# Designing a minibinder for a Naumannella NUDIX protein

An exposed tryptophan sits on a loop at one edge of the binding site on our target, a NUDIX domain-containing protein from Naumannella. The starting binder has 64 residues and three helices. All structures and binding changes here are a model's predictions, not experimental observations.

Target sequence: MSADPLGLLVEGLTDPGAAVDNTRWRSVPRQPRKAAVLALFGLADRGPQIVLTERAADLRSHPGQVSLPGGAVEPADPDLPATALREAAEEVALRTDTVQILGELPPVPVPVSHFNVTAVIGRWQNPHALRAADPAEVAAVHQVPIEVLAAPQTRCTAVHPRGFTSPGFVFGTDSGREVFVWGLTAFLLDALLRLGGWEQPWQVERRLPVPKERL

Starting binder: MSRSYFEAILEFLRMMKQFEEEFEELLEEAENEEELDEVIDEIAAILGFPDEEMREELRKRRRR

Predicted starting complex, target first:
Amino acid sequence: MSADPLGLLVEGLTDPGAAVDNTRWRSVPRQPRKAAVLALFGLADRGPQIVLTERAADLRSHPGQVSLPGGAVEPADPDLPATALREAAEEVALRTDTVQILGELPPVPVPVSHFNVTAVIGRWQNPHALRAADPAEVAAVHQVPIEVLAAPQTRCTAVHPRGFTSPGFVFGTDSGREVFVWGLTAFLLDALLRLGGWEQPWQVERRLPVPKERL
Amino acid sequence: MSRSYFEAILEFLRMMKQFEEEFEELLEEAENEEELDEVIDEIAAILGFPDEEMREELRKRRRR
């Protein structure tokens, strides 16, 4: 039997040293609002894959933005996993009883916004069909093989019109559309590739402008 | 080459710090809802905000 493809990721979540290293970048906001996103890993013929969403083109802000399912904590949420699962159910019709929560990554403080964003890691034990459950807000749901995200030809350095850079991921989906992931989501995906032991060398100097439809 | 989660997040924070003063100034200088929404949309795009509640929290910052 082959090893658990999420084994290294799970070990990284329970590593006490990783929790201690968290102190160097502690949150900038005094009393931040909390948000959670779901990094949901399913297993398929090509190995692990992760669920991403694409926002609807008719939204007032940033149509075509790619992100992990998620949103702000609401008063009824007992914990961050509950937030991540609730948002995924609303956005992609995820049945939350099909998910095993594996843990949480340390929160990312987001200056200016006063939010701390926590990635919640889930194993999708009983995969089922997903859909854009709120088509006014979500245009597409993608299940992206980790091998596609890790592939050197997918990776780039994304360049924003204001001149800042982030990791970038450019790949085709089952629908034939090209997807461009940048910003915080791309930083999270980059970190997940490393924690999961999936990281491959790539050309950091391959710089691509963020397409207008992804801004 | 291998990087820890904390190194990736530190890179994100350095990026946000690079533009922190610019974004705060733009939020303060916005003179109407359209200008405010444009700045909030740009910040939200960087953060990958998945819902309107997070965007509304950014709007509240300007009203203070």

Each step applies substitutions to the reference, the best design so far. Substituted residues always belong to the binder, and the partners they touch belong to the target.

## 1. What do p.Ser2Gly and p.Glu42Gln do?

Ser2 grazes Glu199, while Glu42 in helix 2 hydrogen-bonds to His160 and forms a salt bridge with Arg162. Predicted binding is essentially unchanged. Gly2 has no stable partner and Gln42 only brushes His160 and Arg162, so the salt bridge seems dispensable.

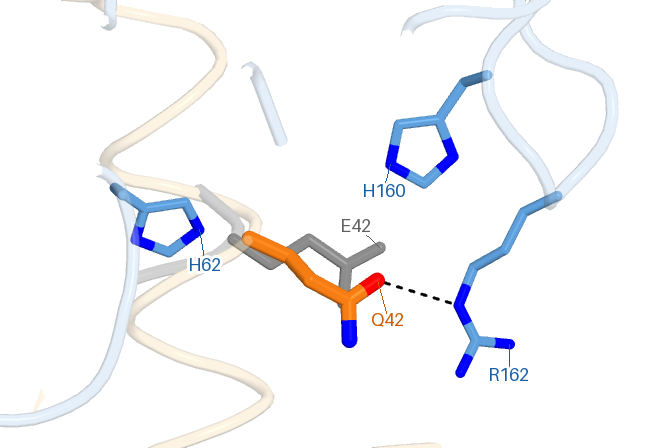
Binder p.Glu42Gln near target His160 and Arg162, with the old side chain gray, the new one orange and target residues blue. Throughout, dashed lines are the polar contacts of just the one model drawn; the text goes by what most predictions agree on, which may be fewer bonds.

## 2. How do p.Arg3Tyr, p.Ile46Trp and p.Gly48Tyr fare?

Arg3 touches Arg194, Ile46 packs against Trp182 and makes a backbone hydrogen bond with Leu184, and Gly48 skims Gln65, Ser67 and Thr185. The design ranks far lower. Trp46 keeps the bond and reaches more partners, including His160 and Phe164, but Tyr3 loses Arg194 and Tyr48 only grazes Leu184. Added bulk may crowd the end of helix 2.

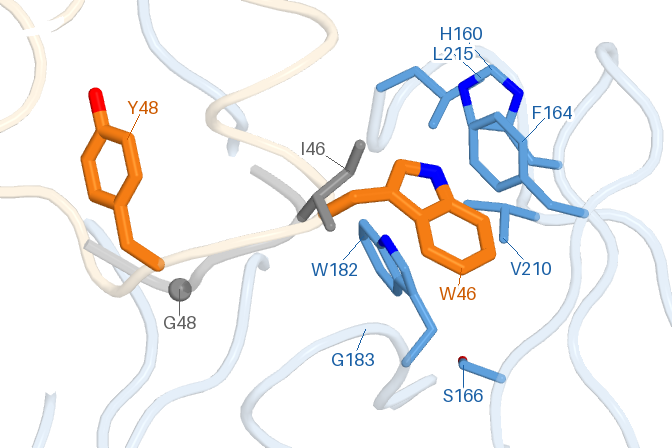
Binder p.Ile46Trp and p.Gly48Tyr near target His160, Phe164 and Trp182.

## 3. What follows from p.Ala8Arg and p.Met54Lys?

Ala8 in helix 1 rests against Ala191, and Met54 in helix 3 against Phe115. The predicted effect is strongly negative, and the binder cannot be placed reliably. Long, charged side chains probably suit one or both nonpolar spots poorly.

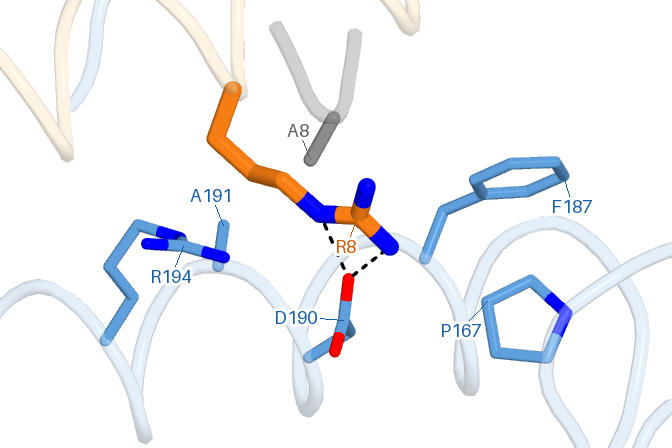
Binder p.Ala8Arg near target Phe187, Ala191 and Arg194.

## 4. What about p.Tyr5Lys, p.Phe6Leu and p.Phe49Leu?

Tyr5 lies against Leu105, Pro106, Ala191 and Leu195, and hydrogen-bonds to the Pro106 backbone. Phe6 touches Ala18 and Trp25, and the Phe49 backbone bonds to Arg55. Predicted binding is reduced. Lys5 retains only Leu195, Leu6 grazes Ala19, and Leu49 meets Val110. Losing the well-seated tyrosine is a plausible cause, though it is not isolated.

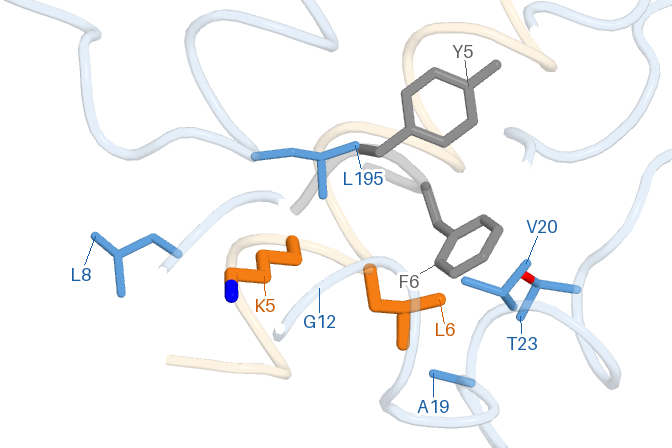
Binder p.Tyr5Lys and p.Phe6Leu near target Ala19 and Leu195, with the old binder laid onto the new pose.

## 5. What happens with p.Glu24Val and p.Gly48Tyr?

Glu24 in helix 1 has no lasting partner, and Gly48 sits lightly against the target just after helix 2. The pair is predicted to be highly deleterious, and no trustworthy pose emerges. Tyr48 recurs from step 2, hinting that this loop has little room for a ring.

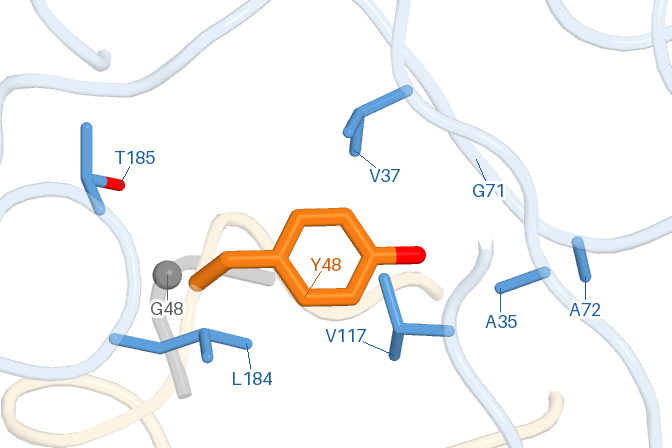
Binder p.Gly48Tyr near target Val117, Leu184 and Thr185.

## 6. How do p.Leu27Ile and p.Glu52Ile compare?

Neither Leu27 in helix 1 nor Glu52 in helix 3 steadily touches the target. The variant ranks lower. The isoleucines make no stable contacts either, and binder Ile46 loses its backbone bond to target Leu184. Beta-branched side chains may disturb the helices, but the contacts offer no direct explanation.

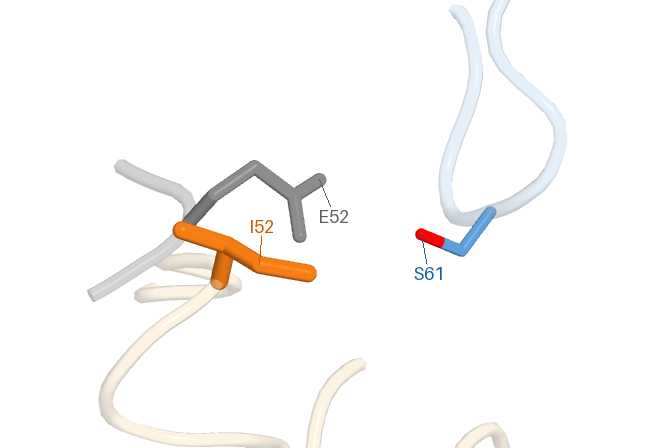
Binder p.Glu52Ile with target Ser61.

## 7. What do p.Phe6Lys and p.Arg64Asn change?

Phe6 leans on Ala18 and Trp25, while the terminal Arg64 has no steady partner. The substitutions are predicted to be roughly neutral. Neither new residue engages the target, suggesting that the ring at position 6 contributes little.

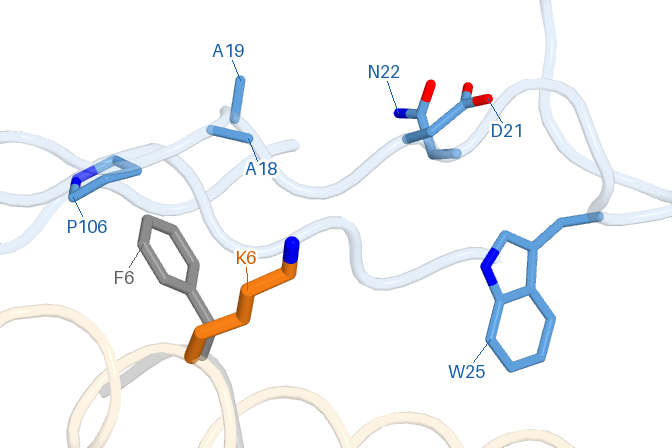
Binder p.Phe6Lys near target Ala18 and Trp25.

## 8. What comes of p.Phe6Tyr, p.Glu42Asp and p.Gly48Lys?

As before, Phe6 meets Ala18 and Trp25, Glu42 holds His160 and Arg162, and Gly48 makes only glancing contact. Predicted binding is sharply reduced. Tyr6 moves to Ala19 and Val20, Asp42 keeps only the salt bridge, and Lys48 reaches Gln65 and Trp182. Binder Ile46 loses its bond to target Leu184. Positions 6 and 42 have tolerated change, so suspicion falls on replacing the glycine.

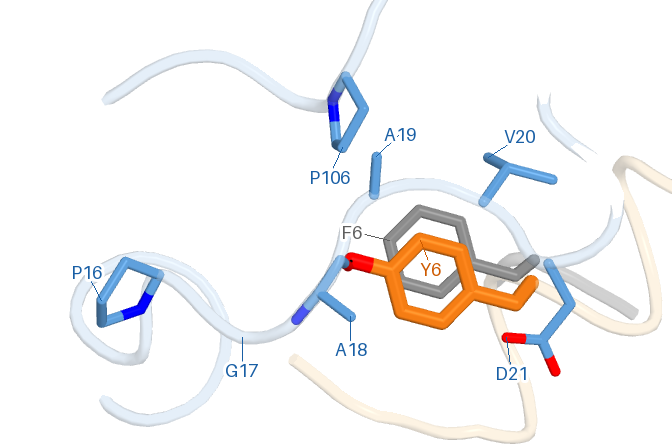
Binder p.Phe6Tyr near target Ala18, Ala19 and Val20.

## 9. How does the binder respond to p.Arg3Asn and p.Leu47Glu?

Arg3 makes a backbone hydrogen bond to Arg194 but brings like charges together. Leu47, ending helix 2, touches Val110. Predicted binding is improved, and this design becomes the reference. Asn3 leaves Arg194, while Glu47 packs against Val110 and Val112 and hydrogen-bonds to the Val112 and Ser113 backbones and the Ser113 side chain. Satisfying this loop's polar groups may help, as may relieving repulsion.

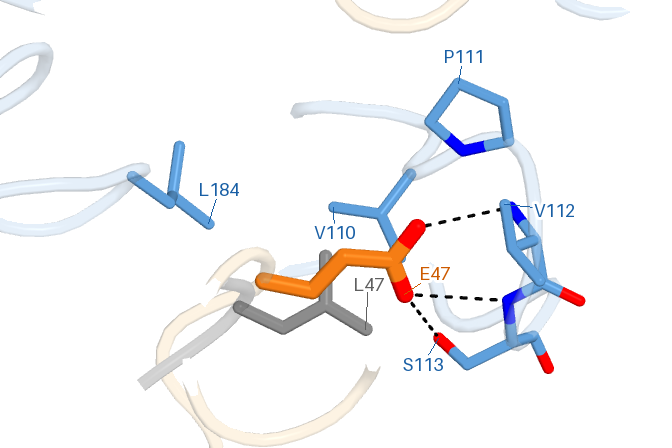
Binder p.Leu47Glu near target Val110, Val112 and Ser113.

## 10. What is the effect of p.Glu11Trp and p.Phe19Leu?

In helix 1, Glu11 lies on Phe187 near the similarly charged Asp190, and Phe19 lies on Phe164. The design ranks about level with the reference. Trp11 spreads across Thr165, Ser166, Pro167 and Phe187, and Leu19 keeps Phe164. Any gain from one may be offset by the other.

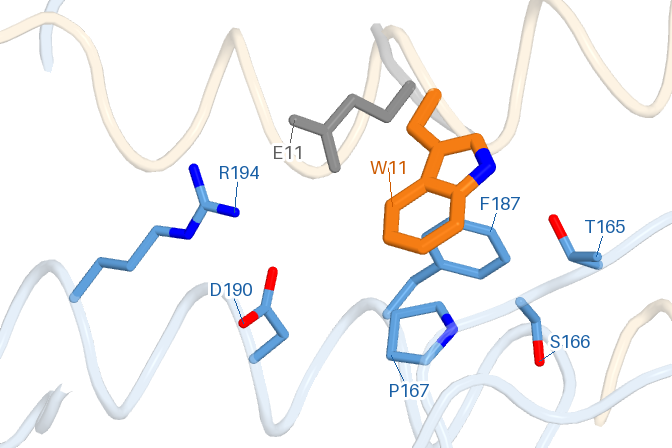
Binder p.Glu11Trp near target Pro167, Phe187 and Asp190.

## 11. Where do p.Phe12Thr and p.Leu13Ile lead?

Phe12 nestles among Val108, Val110, Leu184 and Phe187, and Leu13 touches Trp25, Pro109 and Pro111. Predicted binding is about unchanged. Thr12 retains only Phe187, while Ile13 keeps Trp25 and Pro109. The binder shifts and its Met16 reaches target Val110, perhaps compensating for the missing ring.

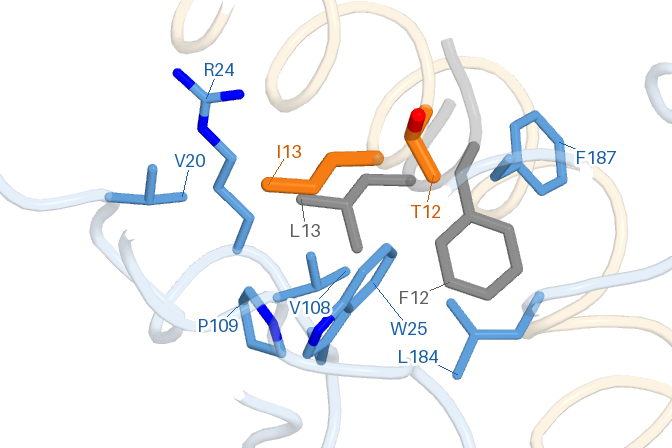
Binder p.Phe12Thr and p.Leu13Ile near target Trp25, Val108 and Phe187.

## 12. What results from p.Phe6Gly, p.Met15Gln and p.Asp51Leu?

Phe6 now touches Val20, Met15 lies on Phe164 and Phe187, and Asp51, in the loop before helix 3, sits near the negative Glu87. The predicted effect is positive, and all three are carried forward. Gln15 keeps Phe164 and hydrogen-bonds to the backbone and side chain of Thr165. Gly6 skims the loop from Pro16 to Ala19, and Leu51 has no steady partner. The new bonds and reduced repulsion could both contribute.

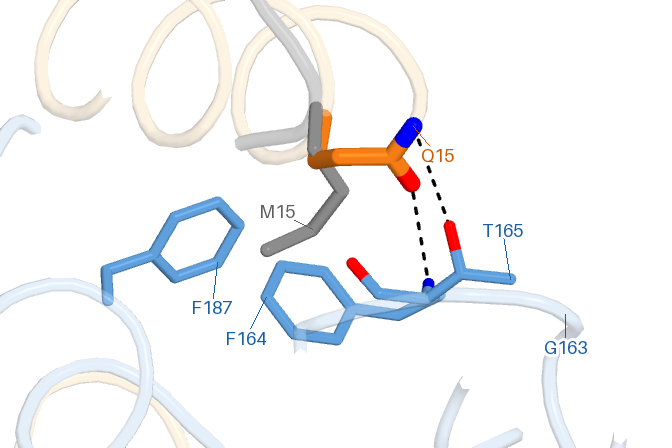
Binder p.Met15Gln near target Phe164, Thr165 and Phe187.

## 13. How do p.Leu13Tyr and p.Pro50Gln perform?

Leu13 contacts Asp21 and Trp25, while Pro50 rests on Ala35, Gly71, Ala72 and Phe115. No clear change in predicted binding follows. Tyr13 bonds to the Trp25 backbone and reaches Pro109 and Pro111, while Gln50 trades the proline's packing for a backbone bond to Arg55. Gains and losses may cancel.

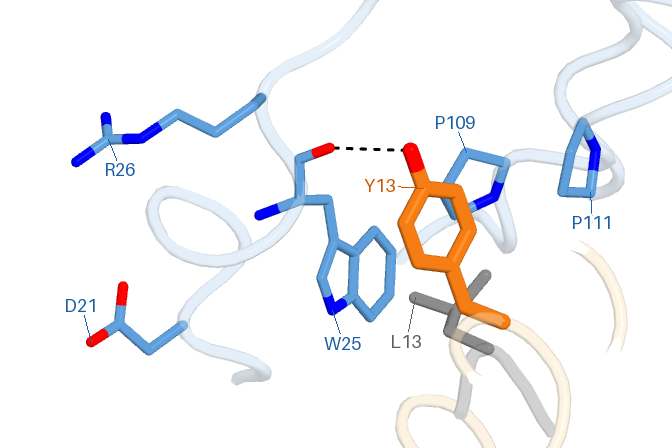
Binder p.Leu13Tyr near target Trp25, Pro109 and Pro111.

## 14. What do p.Phe49Leu and p.Pro50Gln do together?

Phe49 touches Val37, and Pro50 again lies among Ala35, Gly71, Ala72 and Phe115. The pair is predicted to be beneficial and joins the reference. Leu49 settles against Phe115 and Val117, Gln50 meets Arg55 and Gln65, and binder Leu51 now reaches target Gly71 and Ala72. Each substitution appeared earlier without a gain, so the loop may need both to repack.

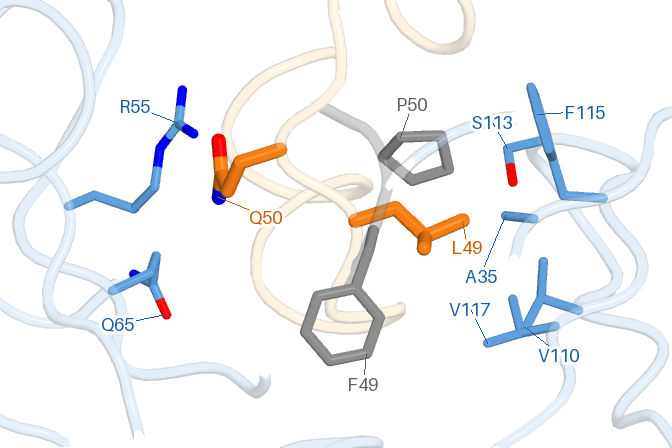
Binder p.Phe49Leu and p.Pro50Gln near target Arg55, Gln65, Phe115 and Val117.

## 15. What about p.Ser4Ile and p.Leu51Thr?

Ser4 sits against Arg194, and Leu51 against Gly71 and Ala72. The variant ranks much the same. In a shifted pose, Ile4 adds Leu195 while Thr51 only brushes its surroundings. Neither original side chain appears essential.

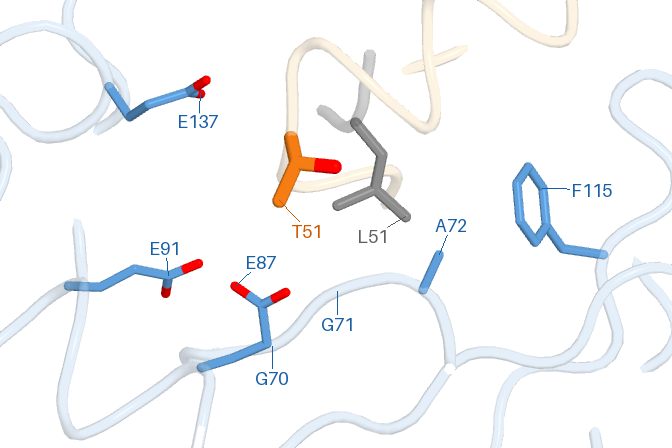
Binder p.Leu51Thr near target Gly71, Ala72 and Glu87.

## 16. What follows from p.Asp41Asn and p.Glu52Arg?

Asp41 in helix 2 touches Ser61, and Glu52 has no steady partner. The design ranks much lower. Asn41 loses Ser61, and Arg52 only grazes Glu137. Such small contact changes hardly explain the drop, though a more positive binder may suit this arginine-rich site poorly.

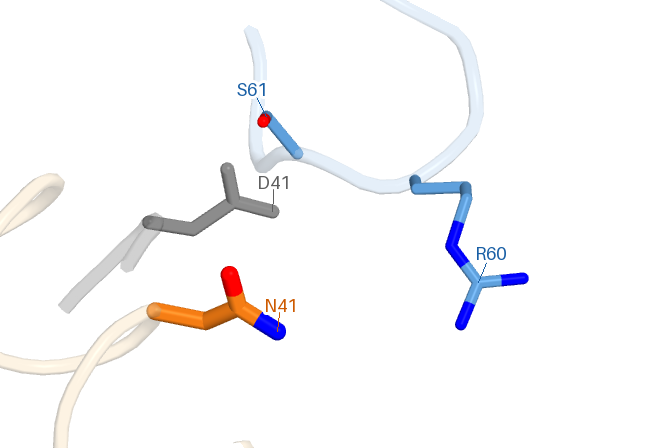
Binder p.Asp41Asn near target Arg60 and Ser61.

## 17. How do p.Phe19His and p.Glu53Ala fare?

Phe19 covers Arg162, Gly163 and Phe164. Glu53 in helix 3 lies against Arg33 and Ala72, near the negative Glu74. The predicted effect is negative. His19 keeps only Phe164, adding a bond to its backbone, and Ala53 makes just faint contacts. Reduced packing at either position could be responsible.

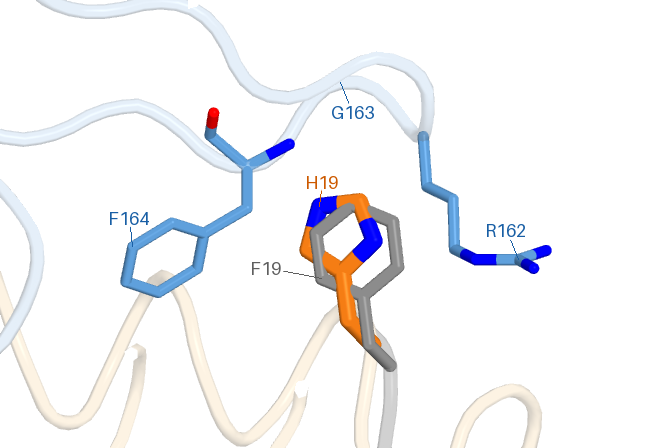
Binder p.Phe19His near target Arg162, Gly163 and Phe164.

## 18. What happens with p.Asp41Gln and p.Leu49Ile?

Asp41 touches Ser61, and Leu49 lies on Phe115 and Val117. Predicted binding is practically unchanged. Gln41 brushes His62 and Leu215, and Ile49 keeps both of the leucine's partners. Position 41 apparently needs no charge, which points toward Arg52 as the liability in step 16.

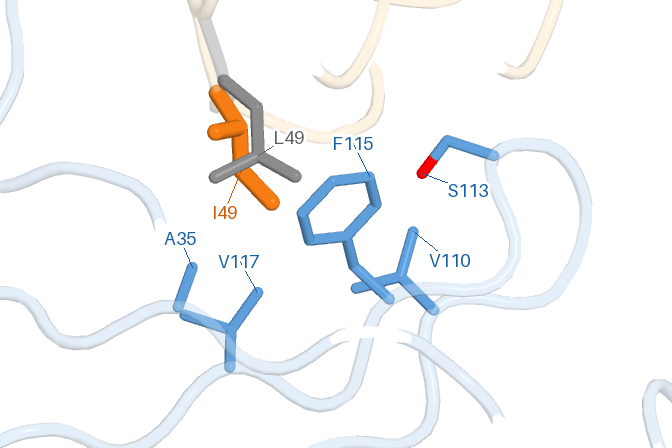
Binder p.Leu49Ile near target Phe115 and Val117.

## What does this target want from a binder?

The best design comes from step 14 and ranks far higher than the start, with a confidently predicted interface. It carries p.Arg3Asn, p.Phe6Gly, p.Met15Gln, p.Leu47Glu, p.Phe49Leu, p.Pro50Gln and p.Asp51Leu.

Final binder: MSNSYGEAILEFLRQMKQFEEEFEELLEEAENEEELDEVIDEIAAIEGLQLEEMREELRKRRRR

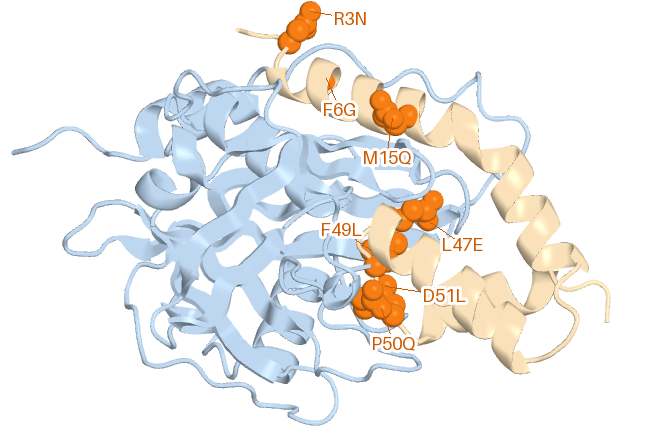
The final complex, with the target pale blue, the binder pale orange and side chains that differ from the start as orange spheres.

The predictions favor a largely nonpolar face on helix 1. Binder Tyr5 sits on target Leu105 and Pro106, position 13 brings a hydrophobic side chain to Trp25, and position 19 brings one to Phe164. Binder Phe12 fills a nonpolar patch, although a shifted pose tolerates threonine.

They also favor polar side chains that reach the target's backbone: binder Gln15 at target Thr165, and binder Glu47 at target Val112 and Ser113. Binder Ile46 bonds through its backbone to target Leu184, and an aliphatic residue at 49, beside Gln50, suits target Phe115 and Val117.

Designs rank lower with a large side chain replacing Gly48, with positive charges at binder positions 5, 8, 52 or 54, or with Glu52 replaced by isoleucine. Every substitution came with others, so these are patterns to avoid rather than isolated causes.